Reading a minibinder interface, mutant by mutant

A methionine sits in a strand of our target, an ABM domain-containing protein from Chloroflexota, with leucines just before it and an aspartate just after. That strand, a nearby helix and the residues linking them form the binding site.

Target sequence: MICYTTTFLAVPGFEKEVMTILREHVKQSKKEQGLIASQAYRSETEPRRFFVYHVFTDSADNDVRRATKFYGEYILASLHGMFDTESLLMDRYQPITEVDSRHLKTTGA

Starting minibinder: MVIKMSISRVKVKDENGNIVTKYMVIFYTDDGKAQAFIIDESEVTDETLEKLRKEFEEFLKAKSQ

Computed backbone of the complex, before any changes:
């Protein structure tokens, strides 16, 4: 199990467009084979900075295929021209606790 | 349809925690379809780029079905 993280700066004036695209990406990523969890966040102190993570069931060594799953139609391609590529940083984390996607959203009941 | 390509440098932390530069290759069309690949500097070759372009072409065929 692997958690892949990405952070980047939106080009000034594209923050709202980036938010819209990331919402759709997270929604559609739930159909991605082997994806356990995904979330997107906007920084409270740097309004142009965004953070996205994806948790996958395997740790496949094929970086091209993994990159395609992370950066498919809605992440990098749909954001083309809307983020500063020099600001992009990708990182990898091992989960140290169980990821429970069944409890990601509750009504408080 | 016309397939366009862009190549940019990106920063990736490797398994040892070092920040390394990799290359992000984006293939895209004017109607908004796109696919991105992250590859090593040594993989930035005409052979690899053509291989990735053909993979994007297969992605486009799958989307049109």
């Amino acid at each position: 199990m692997i958690c892949y993280t990405t952070t980047f700066l939106a080009v000034p004036g594209f923050e709202k467009e980036v938010m819209t695209i990331l919402r759709e990406h997270v929604k559609q990523s739930k159909k991605e084979q082997g994806l356990i969890a995904s979330q997107a966040y906007r920084s409270e102190t740097e309004p142009r900075r965004f953070f996205v993570y994806h948790v996958f069931t395997d740790s496949a060594d094929n970086d091209v295929r993994r990159a395609t799953k992370f950066y498919g139609e809605y992440i990098l391609a749909s954001l083309h021209g809307m983020f500063d590529t020099e600001s992009l940083l990708m990182d990898r984390y091992q989960p140290i606790t169980e990821v429970d996607s069944r409890h990601l959203k509750t009504t408080g009941a | 349809m016309v397939i366009k390509m862009s190549i940019s440098r990106v920063k990736v932390k490797d398994e040892n925690g070092n920040i390394v530069t990799k290359y992000m290759v984006i293939f895209y069309t004017d109607d908004g379809k796109a696919q991105a690949f992250i590859i090593d500097e040594s993989e930035v070759t005409d052979e690899t780029l053509e291989k990735l372009r053909k993979e994007f072409e297969e992605f486009l065929k799958a989307k049109s079905q």

The binder's first strand pairs with the target's through backbone hydrogen bonds to L88 and M90, while its second and third strands rest against target L76, A77, H80 and F83. Every structure and effect here comes from a computer prediction, with nothing measured. Each mutant alters the best design so far and is compared with it.

How do V to A at position 10 and I to V at position 26 affect binding?

Result: Neutral, with predicted binding about the same. The original strand residues touch target L88 and H80, respectively. Both get smaller, but the mutant's placement is too uncertain to show what becomes of those contacts. The starting design stays.

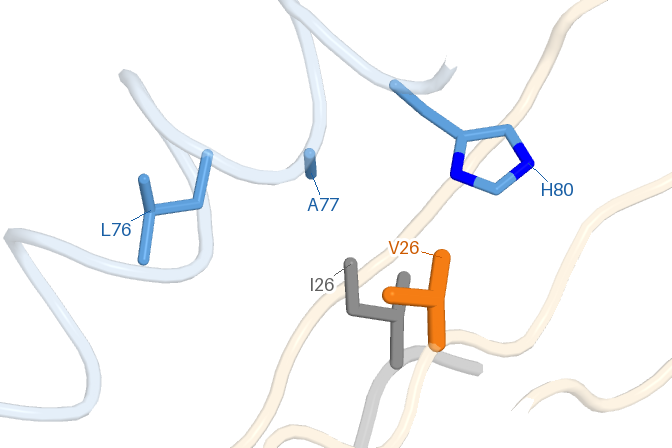
I to V at position 26 near target L76, A77 and H80, with the old side chain gray, the new one orange and target residues blue. Only one of the repeated predictions is pictured each time, with dashes for its possible hydrogen bonds; the discussion ignores those that don't recur across predictions.

Do M to L at position 24 and I to V at position 26 help, hurt or neither?

Result: They help predicted binding, and both carry forward. On the second strand, L24 keeps methionine's contact with target L76 but gives up F83, and V26 still meets H80. Binder K11 gains contact with target L89. Compact hydrophobic side chains may let the sheet settle better, though neither mutation is tested alone.

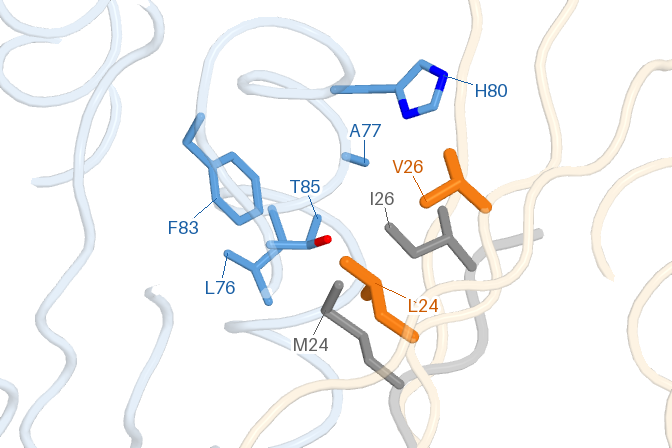
M to L at position 24 and I to V at position 26, with target L76, A77, H80, F83 and T85.

Does A to H at position 36 make a weaker binder?

Result: Yes, far weaker in the prediction, so alanine stays. This third-strand residue lies against G72 and A77 of the target helix. The mutant has no reliable pose, but a histidine ring plausibly needs more room than such a close approach allows.

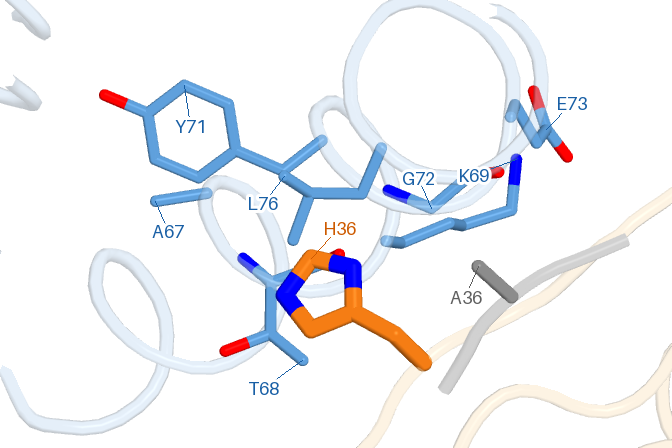
A to H at position 36, with target residues including K69, G72, E73 and L76.

What's the verdict on R to Q at position 9 with A to L at position 34?

Result: Unfavorable, with weaker predicted binding, and the pair is dropped. R9 on the first strand only grazes target T85 and E86, while A34 on the third nestles against A77. Lost charge or added bulk could be responsible, and the uncertain pose cannot separate them.

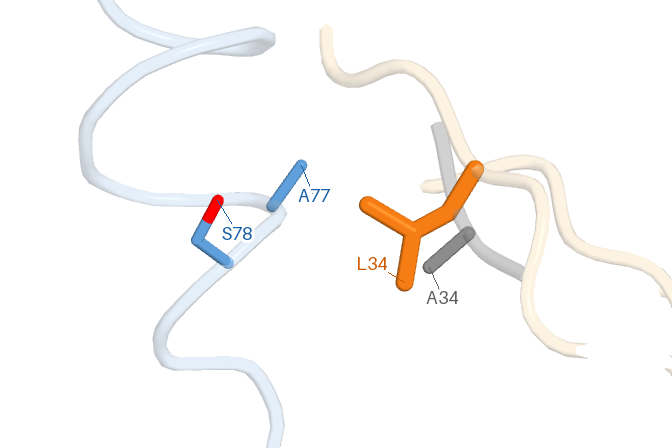
A to L at position 34, with target A77 and S78.

Would you keep K to R at position 13 with E to A at position 50?

Result: Keep them, as predicted binding improves. At the end of the first strand, R13 preserves lysine's backbone bond to target M90 and its packing and salt bridge with D91. Binder I19 gains contact with target L89. Position 50, in the binder's helix, has no steady target contact either way. Arginine's broad charged tip may suit D91, but the pair shares the credit.

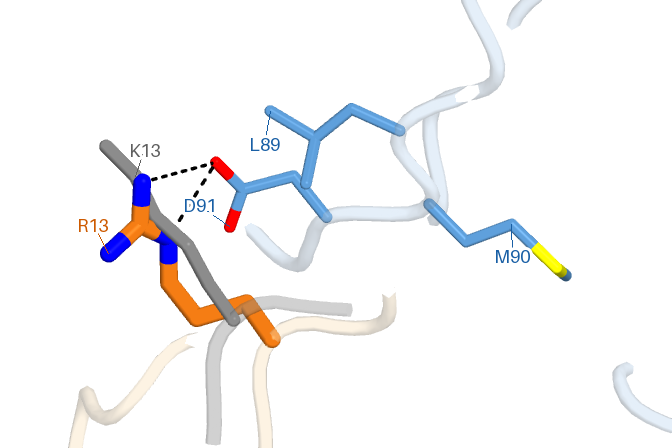
K to R at position 13, with target L89, M90 and D91.

What is the effect of R to M at position 13, E to A at position 15 and V to R at position 26?

Result: Predicted binding suffers badly, and none is kept. The mutations remove the charges behind two salt bridges, R13 to target D91 and loop residue E15 to target R92. They also put a long, charged side chain beside target H80. Any could matter, and no dependable pose emerges.

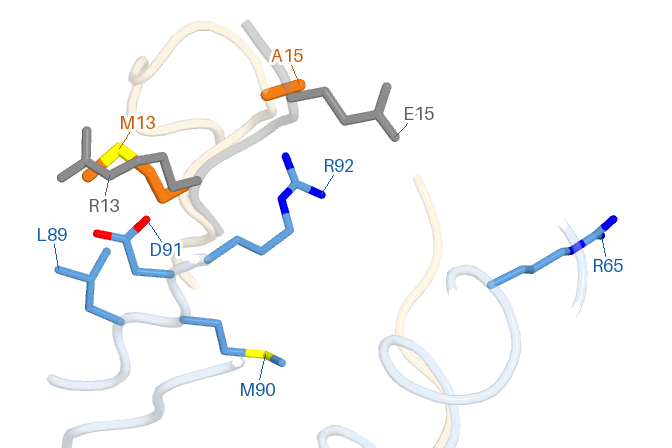
R to M at position 13 and E to A at position 15, with target R65 and L89 through R92.

How would you rate R to Y at position 13?

Result: It hurts predicted binding greatly, so arginine stays. Tyrosine keeps the backbone bond to target M90 and touches L89 and D91, but cannot form the salt bridge. Binder K11 and I19 lose their contacts with L89, while binder S8 gains a hydrogen bond to target T85. Ring packing seems a poor substitute for positive charge here.

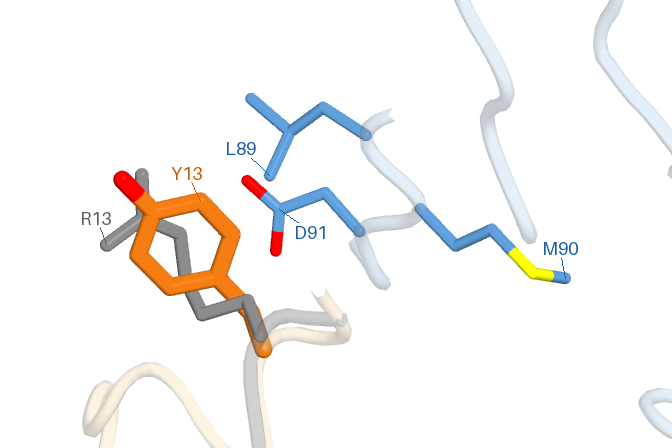
R to Y at position 13, with target L89, M90 and D91.

Do E to D at position 15, N to D at position 16 and Q to M at position 35 weaken binding?

Result: No, the prediction is about equivalent, and they are left behind. The shorter D15 still pairs with target R92. Its loop neighbor at 16 makes no steady target contact, and third-strand position 35 only brushes target A77, before and after.

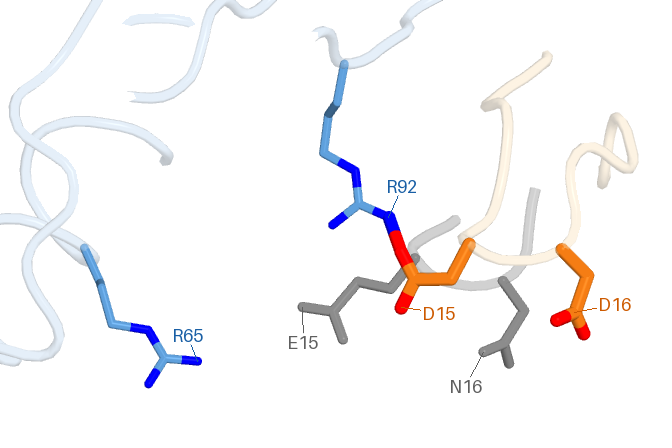
E to D at position 15 and N to D at position 16, with target R65 and R92.

What's the verdict on S to T at position 6, T to E at position 21 and Y to R at position 23?

Result: Unfavorable, with much weaker predicted binding, so all are dropped. First-strand position 6 loses a faint touch on target H80, and second-strand positions 21 and 23 have no steady target contact in either form. Elsewhere, binder K11 loses target L89 and binder A36 loses target A77. The mutated residues' own contacts don't explain so large a drop.

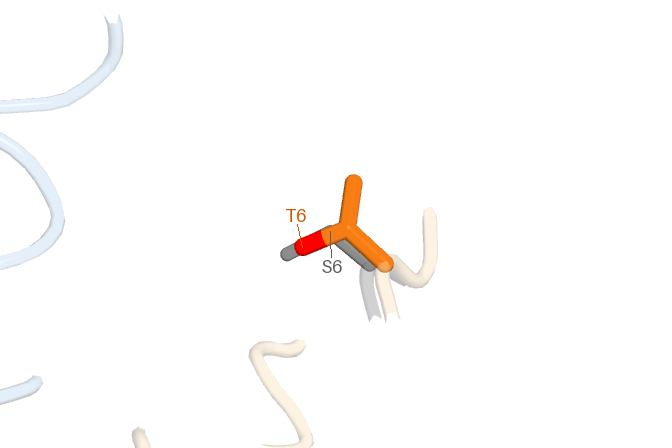
S to T at position 6, with the old binder laid onto the new pose and no target residue close enough to draw.

Keep or drop V to I at position 10?

Result: Keep it, since predicted binding improves. Both first-strand residues lie against target L88. Isoleucine retains the branched shape that strands favor and adds one carbon, which probably fills this hydrophobic contact better.

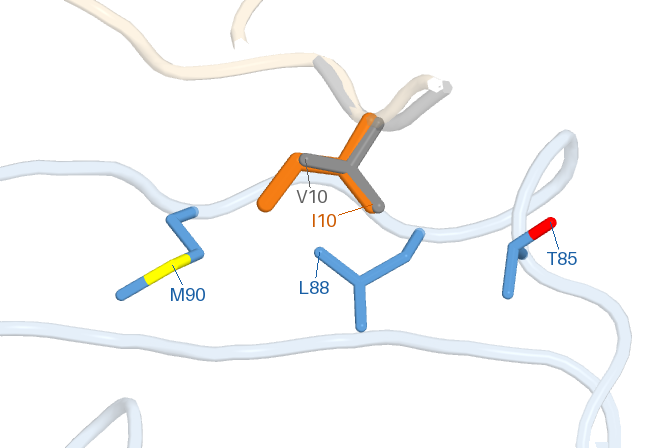
V to I at position 10, with target T85, L88 and M90.

How do R to V at position 13, V to S at position 26 and A to M at position 34 affect binding?

Result: Predicted binding falls sharply, and the set is discarded. V13 keeps the backbone bond but loses the salt bridge to target D91. S26 hardly reaches target H80, which M34 now touches along with A77. Binder A36 and I38 lose contacts with target E73, and binder E55 comes near that like charge. The blame cannot be assigned to one mutation.

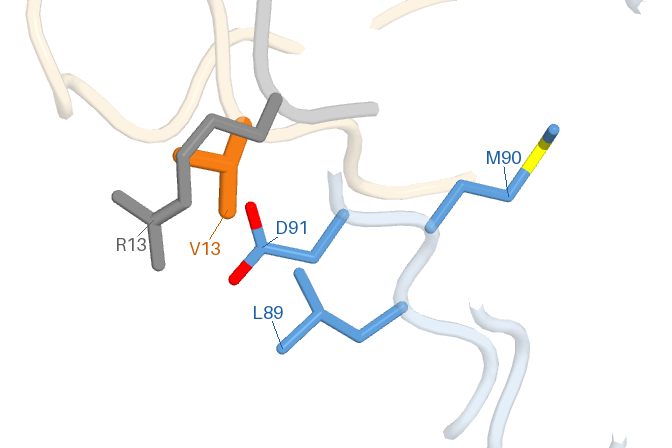
R to V at position 13, with target L89, M90 and D91.

Do A to L at position 36 and F to L at position 37 help or hurt?

Result: They hurt heavily in the prediction and are not kept. On the third strand, A36 fits against target E73 and A77, while F37 just skims K69 and E73. The new pose is uncertain, but as with histidine, crowding at 36 is a reasonable guess.

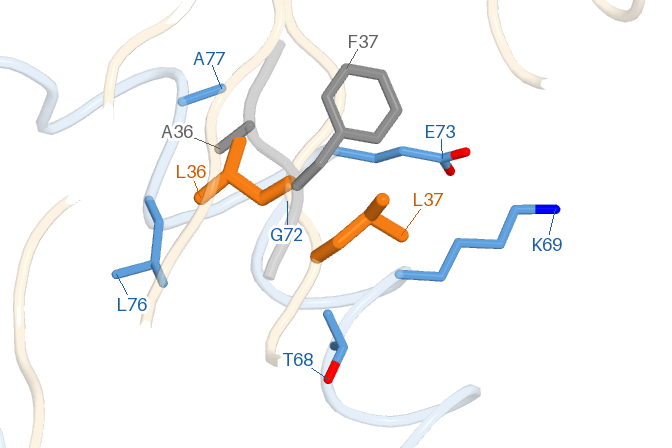
A to L at position 36 and F to L at position 37, with target residues including K69, E73 and A77.

Would V to W at position 26 give a weaker binder?

Result: Yes, a far weaker one by prediction, so valine stays. Tryptophan reaches beyond target H80 to A77 and F83. Along the third strand, binder Q35 gains a hydrogen bond to target E73 and A36 gains G72, but A36 and I38 lose their hold on E73, including a backbone bond. The large ring appears to shift the sheet along the helix.

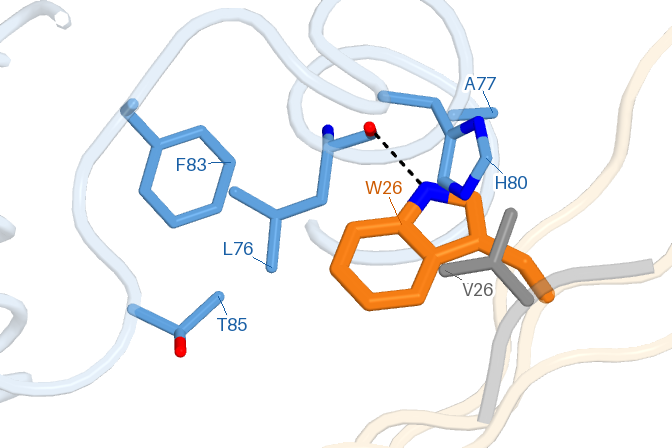
V to W at position 26, with target L76, A77, H80, F83 and T85.

What's the verdict on R to M at position 13, L to E at position 24 and V to T at position 26?

Result: Strongly unfavorable for predicted binding, and all are rejected. The charge facing target D91 goes, an acid replaces the leucine against L76, and a hydroxyl appears beside H80. Burying polar groups is usually costly, though without a trustworthy pose that remains an inference.

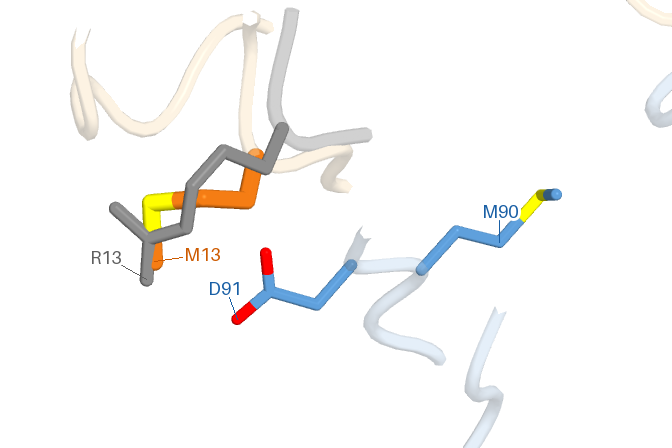
R to M at position 13, with target M90 and D91.

Would you keep V to H at position 12 with I to E at position 19?

Result: Drop them, as predicted binding suffers greatly. First-strand V12 rests on target M90 and second-strand I19 on L89. Their replacements make only glancing contact, suggesting that these greasy target side chains prefer hydrophobic partners.

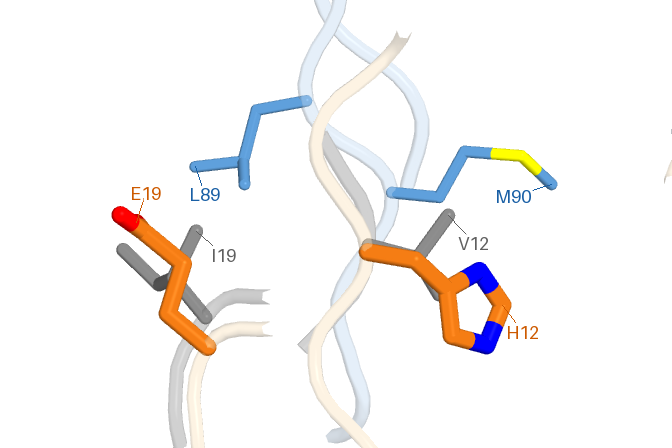
V to H at position 12 and I to E at position 19, with target L89 and M90.

What is the effect of M to R at position 5, S to G at position 8 and E to D at position 15?

Result: Predicted binding improves, and all three carry forward. E15 only grazes target R92 by this point, whereas D15 forms salt bridges with both R65 and R92. On the first strand, position 5 stays clear of steady contact, G8 eases off target T85, and binder I10 gains contact with it. The paired bridges are an appealing explanation, but D15 appeared earlier in a neutral mutant, so context may matter.

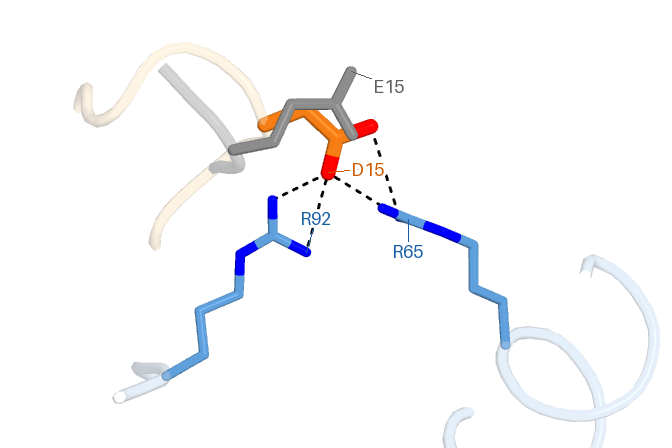
E to D at position 15, with target R65 and R92.

How would you rate I to V at position 10, I to L at position 19 and A to L at position 34?

Result: They hurt predicted binding severely and are dropped. The original residues meet target T85 and L88, L89, and A77, respectively. The mutant cannot be placed reliably, but it undoes the helpful isoleucine at 10 and again enlarges position 34.

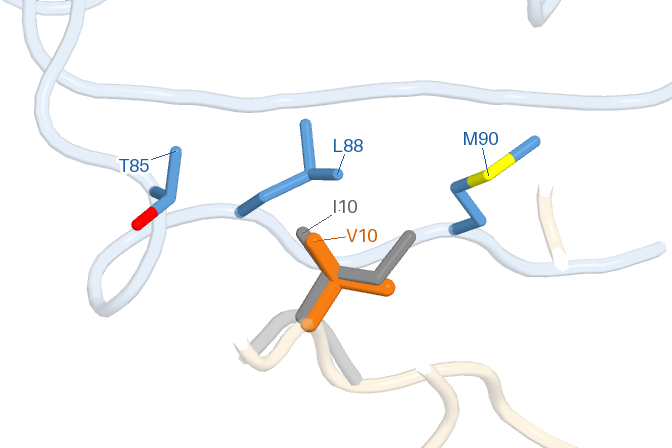
I to V at position 10, with target T85, L88 and M90.

Do D to S at position 31, K to E at position 51 and K to A at position 61 weaken binding?

Result: No, predicted binding is about equal, and the best design so far stands. Position 31 is in a loop and the others are in the binder's helix. None has steady target contact before or after, which fits the outcome.

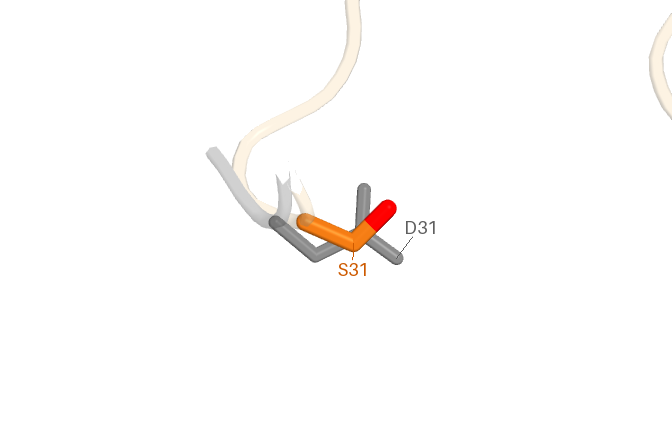
D to S at position 31, with no target residue close enough to draw.

What's the verdict on K to R at position 11 with T to L at position 29?

Result: Unfavorable, with far weaker predicted binding, so neither is kept. First-strand R11 preserves the backbone bonds to target L88 and M90 and the contact with L89. Second-strand position 29 has no steady target contact either way. Binder V26 loses target H80, but the contacts offer no clear reason for a fall this size.

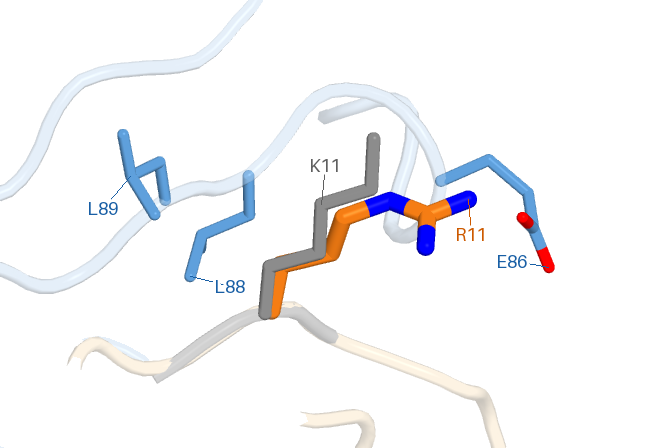
K to R at position 11, with target E86, L88 and L89.

The overall best carries R5, G8, I10, R13, D15, L24, V26 and A50. It has a confidently modeled interface and is predicted to bind far better than the start.

Final minibinder: MVIKRSIGRIKVRDDNGNIVTKYLVVFYTDDGKAQAFIIDESEVTDETLAKLRKEFEEFLKAKSQ

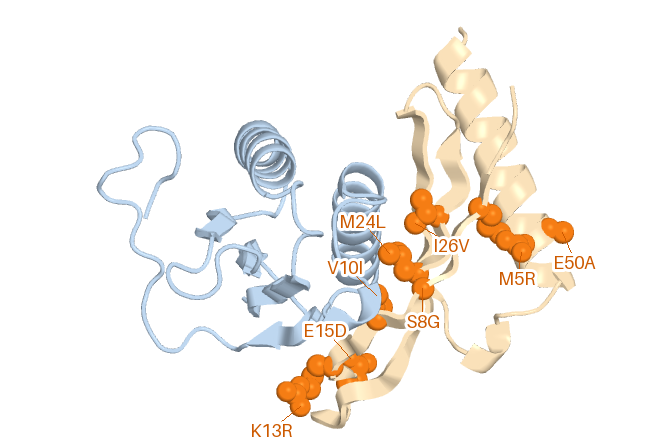
The final complex, with the target pale blue, the binder pale orange and side chains that differ from the start as orange spheres.

For this target, the predictions favor a strand paired to its L88 and M90 through the backbone of binder positions 11 and 13. Hydrophobic side chains surround that pairing: isoleucine at 10 against target T85 and L88, V12 and I38 against M90, and I19 against L89. Complementary charges flank it, with a positive residue at 13 for target D91, an acid at 15 for R65 and R92, and R9 for E86.

Toward the target helix and the loop after it, the predictions favor modest side chains: leucine at 24 on target L76, valine at 26 beside binder Y28 on target H80, and alanines at 34 and 36 against A77. They argue against removing the charge at 13 or putting tryptophan at 26. Mostly from combined mutants, they also discourage enlarging those alanines or placing polar residues at 12, 19, 24 and 26.